Shaping a nanobody against toxin ParE1

A tryptophan sits on a helix of toxin ParE1 from Gimesia, its broad indole ring surrounded by a mixture of greasy and charged side chains. That surface is our target, and our binder is a nanobody. Every structure and every effect on binding here is a computer's prediction, not a measurement.

The target sequence: MSRIIQTRQAKEDILEIWTYISAEDSSAADRLVRQFDQLFQKLANHPGIGSRQDRFCEGLRCFPLGRYLIFYFPIEDGIQIIRVLHSARNWEKLL

The starting nanobody: EVQLVESGGGLVQPGGSLTLSCAASGSTFSIDVMAWYRQAPGKKRELVAGIASSGVAKYMDSVKGRFTISRDNAKNSVYLQMNSLRAEDTAVYYCAAVFFSSGSSGGATTYWGQGTLVTVSS

Modelled complex:
């Protein structure tokens, strides 16, 4: 089974997103987190499907989900999720 | 299956204080977020405060400075200290446990308690 590792910062990113959406609609927040989980499993099984982001860090990849960008590294037997960021943010400065 | 039991609700005068407690049972995996919601009659359920296993907490603006959320990871318990209570804080308060990770179990999910009534009245 492919590994999914989330950094501390990635977990805090997801908490921030969940909190923001939950203030208005807790069901929508739960659905989004479920979508993140499903995507992370897909990426772990197919680490190469994200766009290369080597200009920020060698080996870094990015895959979109709705308005969010998932930044991750392929690892030997899966992926490491490092950031989950809203696409409208100045995310280049956050990497 | 995770079950959540709230306690600590009751009748309190304006300006008073109350502590809500919630214990989760049925899971040995860490809960990503424990949160308190509330629902006043005729209104939508709204988030009051949430706290991650790391201790990072977020609050709705109307309760900042008056309410404090804390958690005990060893007991899978979350607490809401409510100070300077106002009539508009009257609601049924619900505990929630949120799992972000699917692990070897099903996908991400949220479990809800049955609620505890807080009434702020003279």
């Amino acid at each position: 089974m492919s590994r999914i590792i989330q950094t501390r910062q990635a977990k805090e990113d997801i908490l921030e997103i969940w909190t923001y959406i939950s203030a208005e609609d807790s069901s929508a927040a739960d659905r989004l987190v479920r979508q993140f989980d499903q995507l992370f499993q897909k990426l772990a099984n197919h680490p190469g499907i994200g766009s290369r982001q080597d200009r920020f860090c060698e080996g870094l990849r990015c895959f979109p989900l709705g308005r969010y960008l998932i930044f991750y590294f392929p690892i030997e037997d899966g992926i490491q999720i490092i950031r989950v960021l809203h696409s409208a943010r100045n995310w280049e400065k956050l990497l | 299956e995770v079950q959540l039991v709230e306690s600590g609700g009751g009748l309190v005068q304006p300006g008073g204080s109350l502590t809500l407690s919630c214990a989760a049972s049925g899971s040995t995996f860490s809960i990503d977020v424990m949160a308190w919601y509330r629902q006043a009659p005729g209104k939508k359920r709204e988030l009051v405060a949430g706290i991650a296993s790391s201790g990072v907490a977020k609050y709705m603006d109307s309760v900042k400075g008056r309410f404090t959320i804390s958690r005990d990871n060893a007991k899978n318990s979350v607490y809401l200290q409510m100070n300077s209570l106002r009539a508009e804080d009257t609601a049924v308060y619900y505990c929630a446990a949120v799992f972000f990770s699917s692990g070897s179990s099903g996908g991400a999910t949220t479990y809800w308690g049955q609620g505890t009534l807080v009434t702020v009245s003279s």

Residues are numbered straight along each chain, without an antibody numbering scheme. We compare each variant with the baseline, the best design so far. At first that is the starting nanobody, which has no reliable placement on the target.

We begin in the binder's CDR3 loop, with tryptophan in place of Phe100 and glutamine in place of Thr109. Note that the pair leaves predicted affinity about as it is. Neither design settles into a trustworthy pose, so we have no contacts to compare, and the baseline stays.

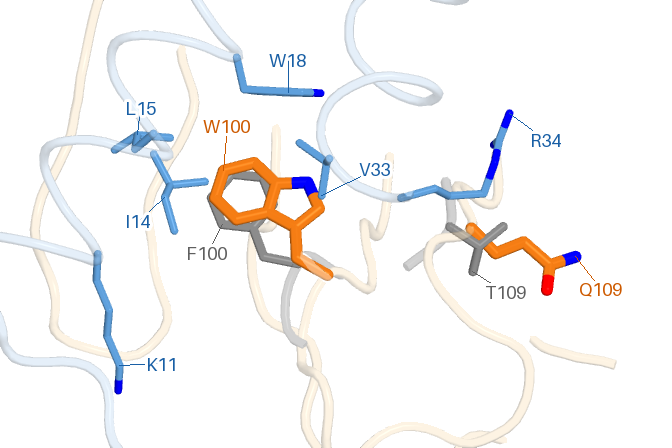
Tryptophan in place of Phe100 and glutamine in place of Thr109, with old side chains gray, new ones orange, and target residues including Trp18, Val33 and Arg34 blue. In every panel, a dashed line is a polar contact in that particular model; the text follows the consensus of the predictions, so the two can differ.

Tyrosine in place of Ser101, with glycine in place of Ser102, is worth a look, because it improves predicted binding. A defined pose emerges, with the binder's Tyr101 hydrogen bonding to target Gln6 and resting against target Asp37. Gly102 makes no lasting contact. Tyrosine's reach and hydroxyl plausibly suit this polar spot, though glycine could also help the loop bend, and we cannot divide the credit. Both mutations enter the baseline.

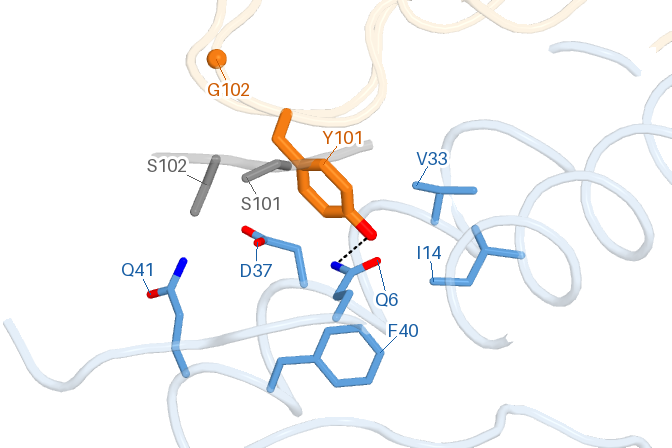
Tyrosine in place of Ser101 and glycine in place of Ser102, with target residues including Gln6, Asp37 and Phe40.

For alanine in place of the binder's Phe100, the binding outlook is likely very negative. In the baseline, the phenyl ring lies against target Ile14, Trp18 and Val33, a hydrophobic patch. With alanine the pose becomes uncertain, presumably because a methyl group cannot cover that surface.

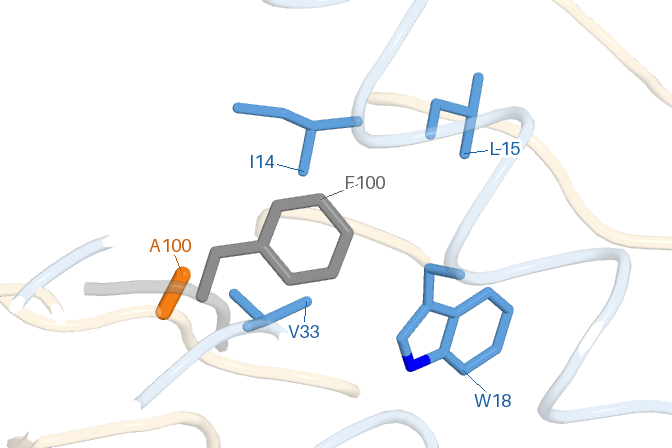
Alanine in place of Phe100, laid onto the earlier pose, with target Ile14, Leu15, Trp18 and Val33.

Now take arginine in place of Phe100. It greatly weakens predicted affinity, and no dependable pose remains. Arginine has plenty of length, but it would bring a charge among target Ile14, Trp18 and Val33, probably with too little compensation for the water it must shed.

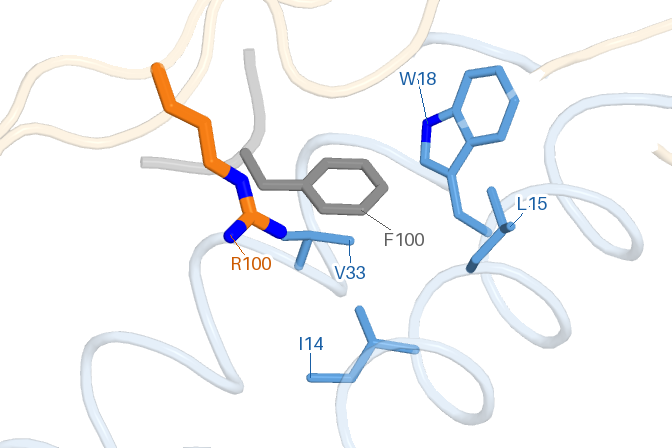
Arginine in place of Phe100, laid onto the earlier pose, with target Ile14, Leu15, Trp18 and Val33.

Tyrosine in place of Phe100 deserves a look, because it severely impairs modelled binding. We have added only a hydroxyl, yet the nanobody can no longer be placed reliably. The inference is that the hydrophobic patch tolerates a polar tip poorly, or lacks room for it.

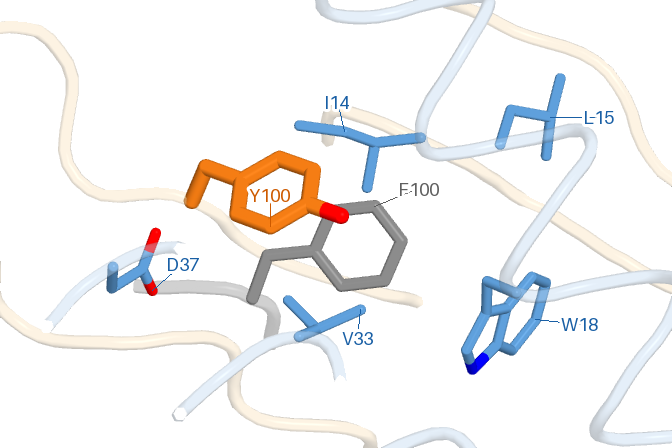
Tyrosine in place of Phe100, with target residues including Ile14, Trp18, Val33 and Asp37.

With tryptophan in place of Phe100, this time on its own, the binding outlook is likely negative. The setback is smaller than with tyrosine, although the pose is again uncertain. Indole may keep some of the greasy character the patch favors while fitting it awkwardly. The baseline keeps Phe100.

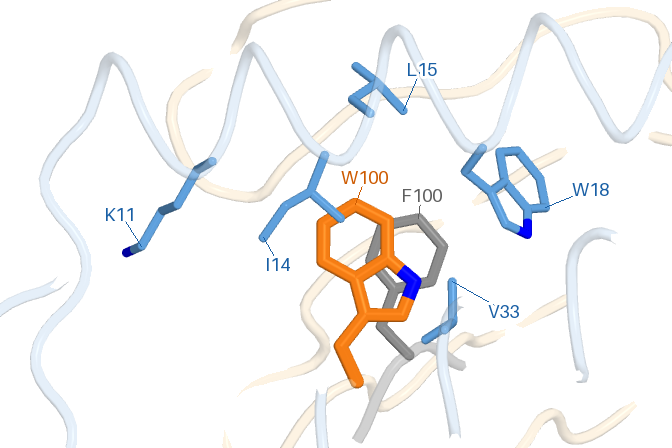
Tryptophan in place of Phe100, with target Lys11, Ile14, Leu15, Trp18 and Val33.

Next come serine in place of Ala52, in CDR2, and threonine in place of Tyr101. Note that together they weaken predicted affinity. The binder's Ala52 had touched target Leu15, and its Tyr101 had reached target Gln6 and Asp37; now there is no clear pose. Serine adds polarity beside a leucine, and threonine is probably too short to do tyrosine's job. Either could be responsible.

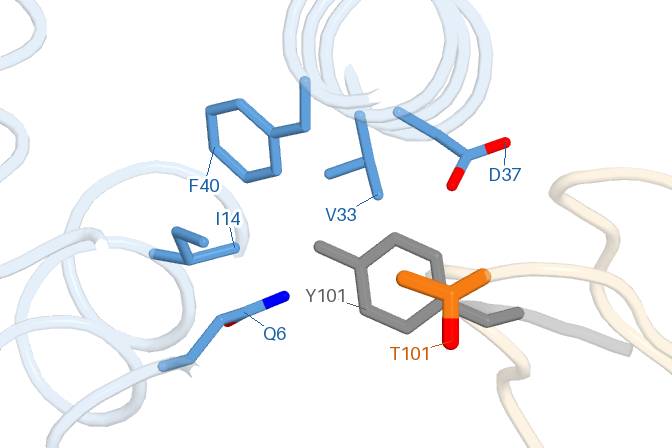
Threonine in place of Tyr101, with target residues including Gln6, Asp37 and Phe40.

Aspartate in place of Ser53, also in CDR2, merits attention, because it improves computed binding. Neither side chain touches the target steadily, so direct contacts don't explain the gain. Elsewhere, binder Met60 now meets target Ala23, and Tyr101 settles against target Gln6 and Phe40, while the backbone of binder Ala108 loses its hydrogen bond to target Arg34. The effect may be an indirect adjustment of the pose. Asp53 joins the baseline.

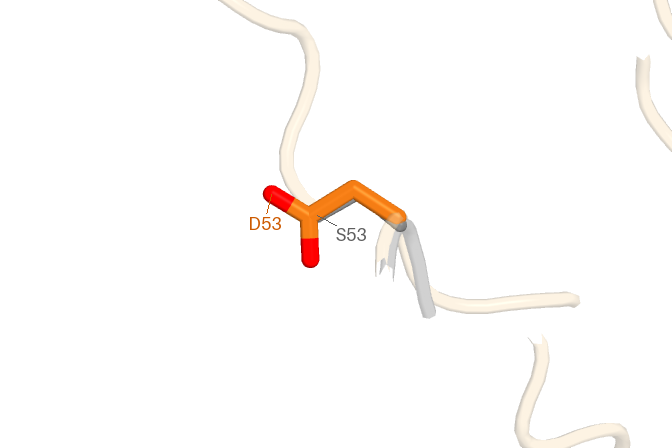
Aspartate in place of Ser53, with no target residue near enough to draw.

Back in CDR3, glutamate in place of Gly107 has a binding outlook that is likely very negative. The glycine's backbone hydrogen bonds to target Arg34, and the variant has no credible pose. You might expect a salt bridge from glutamate beside arginine. But glycine allows backbone shapes that other residues resist, and the loop may depend on one.

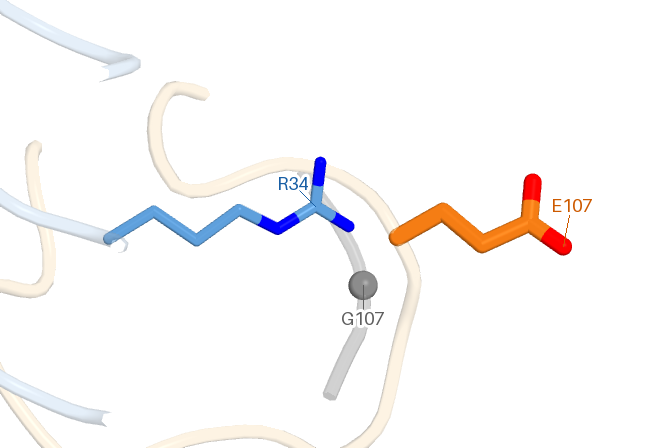
Glutamate in place of Gly107, with target Arg34.

Consider glutamine in place of Phe99 together with lysine in place of Thr109. These binder mutations sharply weaken predicted affinity. Phe99 only grazes target Val33 in the baseline, while Thr109 sits against target Asp30; afterwards the pose is unresolved. Lysine might seem a match for aspartate, but any benefit is invisible here. Perhaps Phe99 supports the loop itself, though we cannot separate the two mutations.

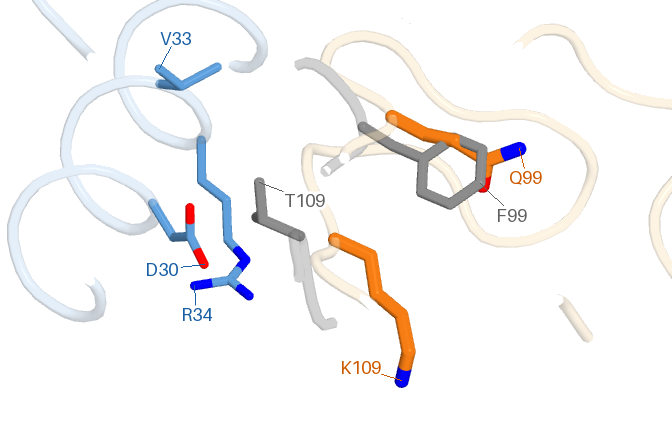
Lysine in place of Thr109 and glutamine in place of Phe99, with target Asp30, Val33 and Arg34.

Isoleucine in place of the binder's Val98 is worth examining, because it badly impairs modelled binding. Valine lies against target Trp18, and with just one more carbon the nanobody loses its defined placement. Both side chains are hydrophobic and branched, which suggests that space here is tight.

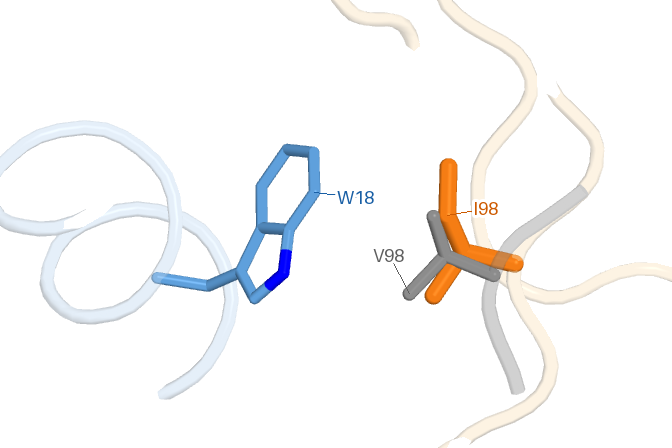
Isoleucine in place of Val98, with target Trp18.

For tyrosine in place of the binder's Gly106, the binding outlook is likely negative. Neither residue holds a contact with the target, and Tyr101 slips away from target Asp37. The new ring gains nothing visible, and replacing glycine may disturb the rest of the loop.

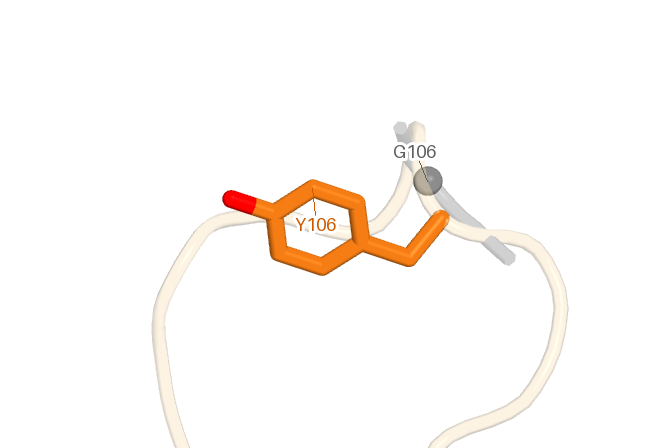
Tyrosine in place of Gly106, with the old binder laid onto the new pose and no target residue close enough to draw.

Now tyrosine in place of the binder's Thr109: this weakens expected affinity. Threonine rests on target Asp30, whereas tyrosine finds no steady partner. The backbone hydrogen bond to target Arg34 passes from binder Gly107 to Ala108, which also meets target Val33, and binder Met60 leaves target Ala23. The loop seems to shift around a ring it cannot use.

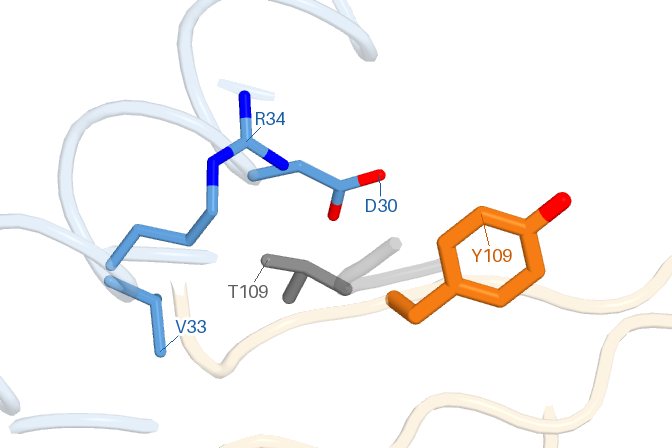
Tyrosine in place of Thr109, with target Asp30, Val33 and Arg34.

Threonine in place of the binder's own Val33, in CDR1, with glutamine in place of Thr109, is worth a look, because the pair greatly impairs predicted binding. The old residues touch target Trp18 and Asp30 respectively, and the variant cannot be positioned with confidence. Threonine has valine's shape but would put a hydroxyl by the indole, a plausible cost. The longer glutamine may contribute too.

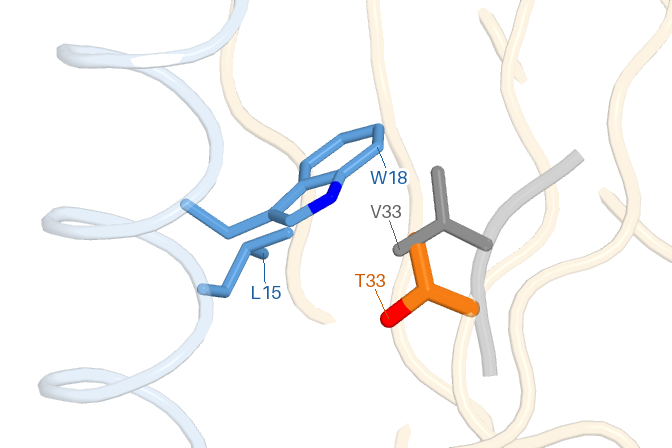
Threonine in place of binder Val33, with target Leu15 and Trp18.

With methionine in place of Phe100 and phenylalanine in place of Tyr101, the binding outlook is likely negative. In this baseline, Phe100 spans target Ile14, Leu15, Trp18 and Val33; methionine keeps only Trp18 and Val33. Phe101 retains target Asp37 and Phe40 and picks up Ile14 and Val33, but without a hydroxyl it loses the hydrogen bond to Gln6. Binder Gly107 and Thr109 also let go of target Arg34 and Asp30. Thinner coverage of the patch or the lost hydrogen bonds could explain the result.

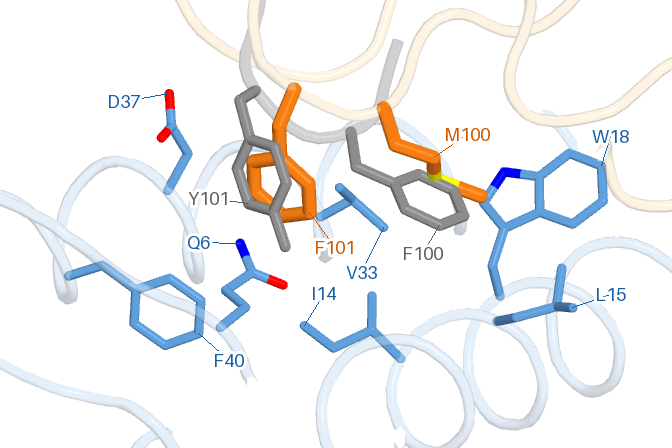
Phenylalanine in place of Tyr101 and methionine in place of Phe100, with target residues including Gln6, Ile14, Trp18 and Phe40.

Take leucine in place of Phe100. Note that it improves predicted affinity. Leucine keeps target Leu15, Trp18 and Val33 while giving up Ile14. Next door, binder Tyr101 now leans on target Lys11 and hydrogen bonds to its backbone, leaving Asp37. Binder Val56 and Met60 lose touch with target Leu15 and Ala23. A compact, branched side chain may fill the patch better than flexible methionine while letting the tyrosine reposition. Leu100 is carried forward.

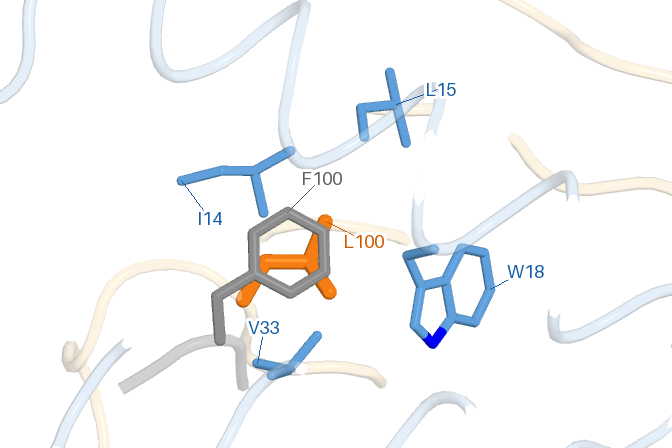
Leucine in place of Phe100, with target Ile14, Leu15, Trp18 and Val33.

That variant is the best overall, carrying Asp53, Leu100, Tyr101 and Gly102. Its predicted binding is far better than the starting nanobody's, and its interface is modelled with moderate confidence.

The final sequence: EVQLVESGGGLVQPGGSLTLSCAASGSTFSIDVMAWYRQAPGKKRELVAGIADSGVAKYMDSVKGRFTISRDNAKNSVYLQMNSLRAEDTAVYYCAAVFLYGGSSGGATTYWGQGTLVTVSS

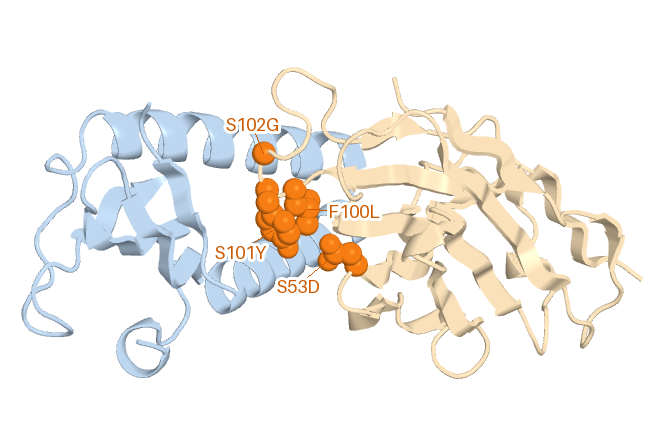
The whole final complex, with the target pale blue, the binder pale orange, and side chains that differ from the start as orange spheres.

So what does this target want? The predictions favor a close hydrophobic fit around its Trp18, supplied by the binder's Val33, Leu47, Val98 and Leu100. At binder position 100, leucine does best and phenylalanine next, while tiny, charged, polar-tipped or bulkier side chains fare worse. At 101 they favor tyrosine, which ends up against target Gln6, Lys11 and Ile14, hydrogen bonded to the Lys11 backbone.

Around that center, binder Thr109 lies on target Asp30 and Val33, and Thr110 hydrogen bonds to Asp30. The framework contributes too, with Tyr37 and Trp112 against target Ser26. Aspartate is favored at binder position 53, though it has no steady contact. The predictions argue against enlarging the binder's Val98 or Thr109, and against putting large side chains in place of Gly106 or Gly107, even where a nearby opposite charge looks inviting.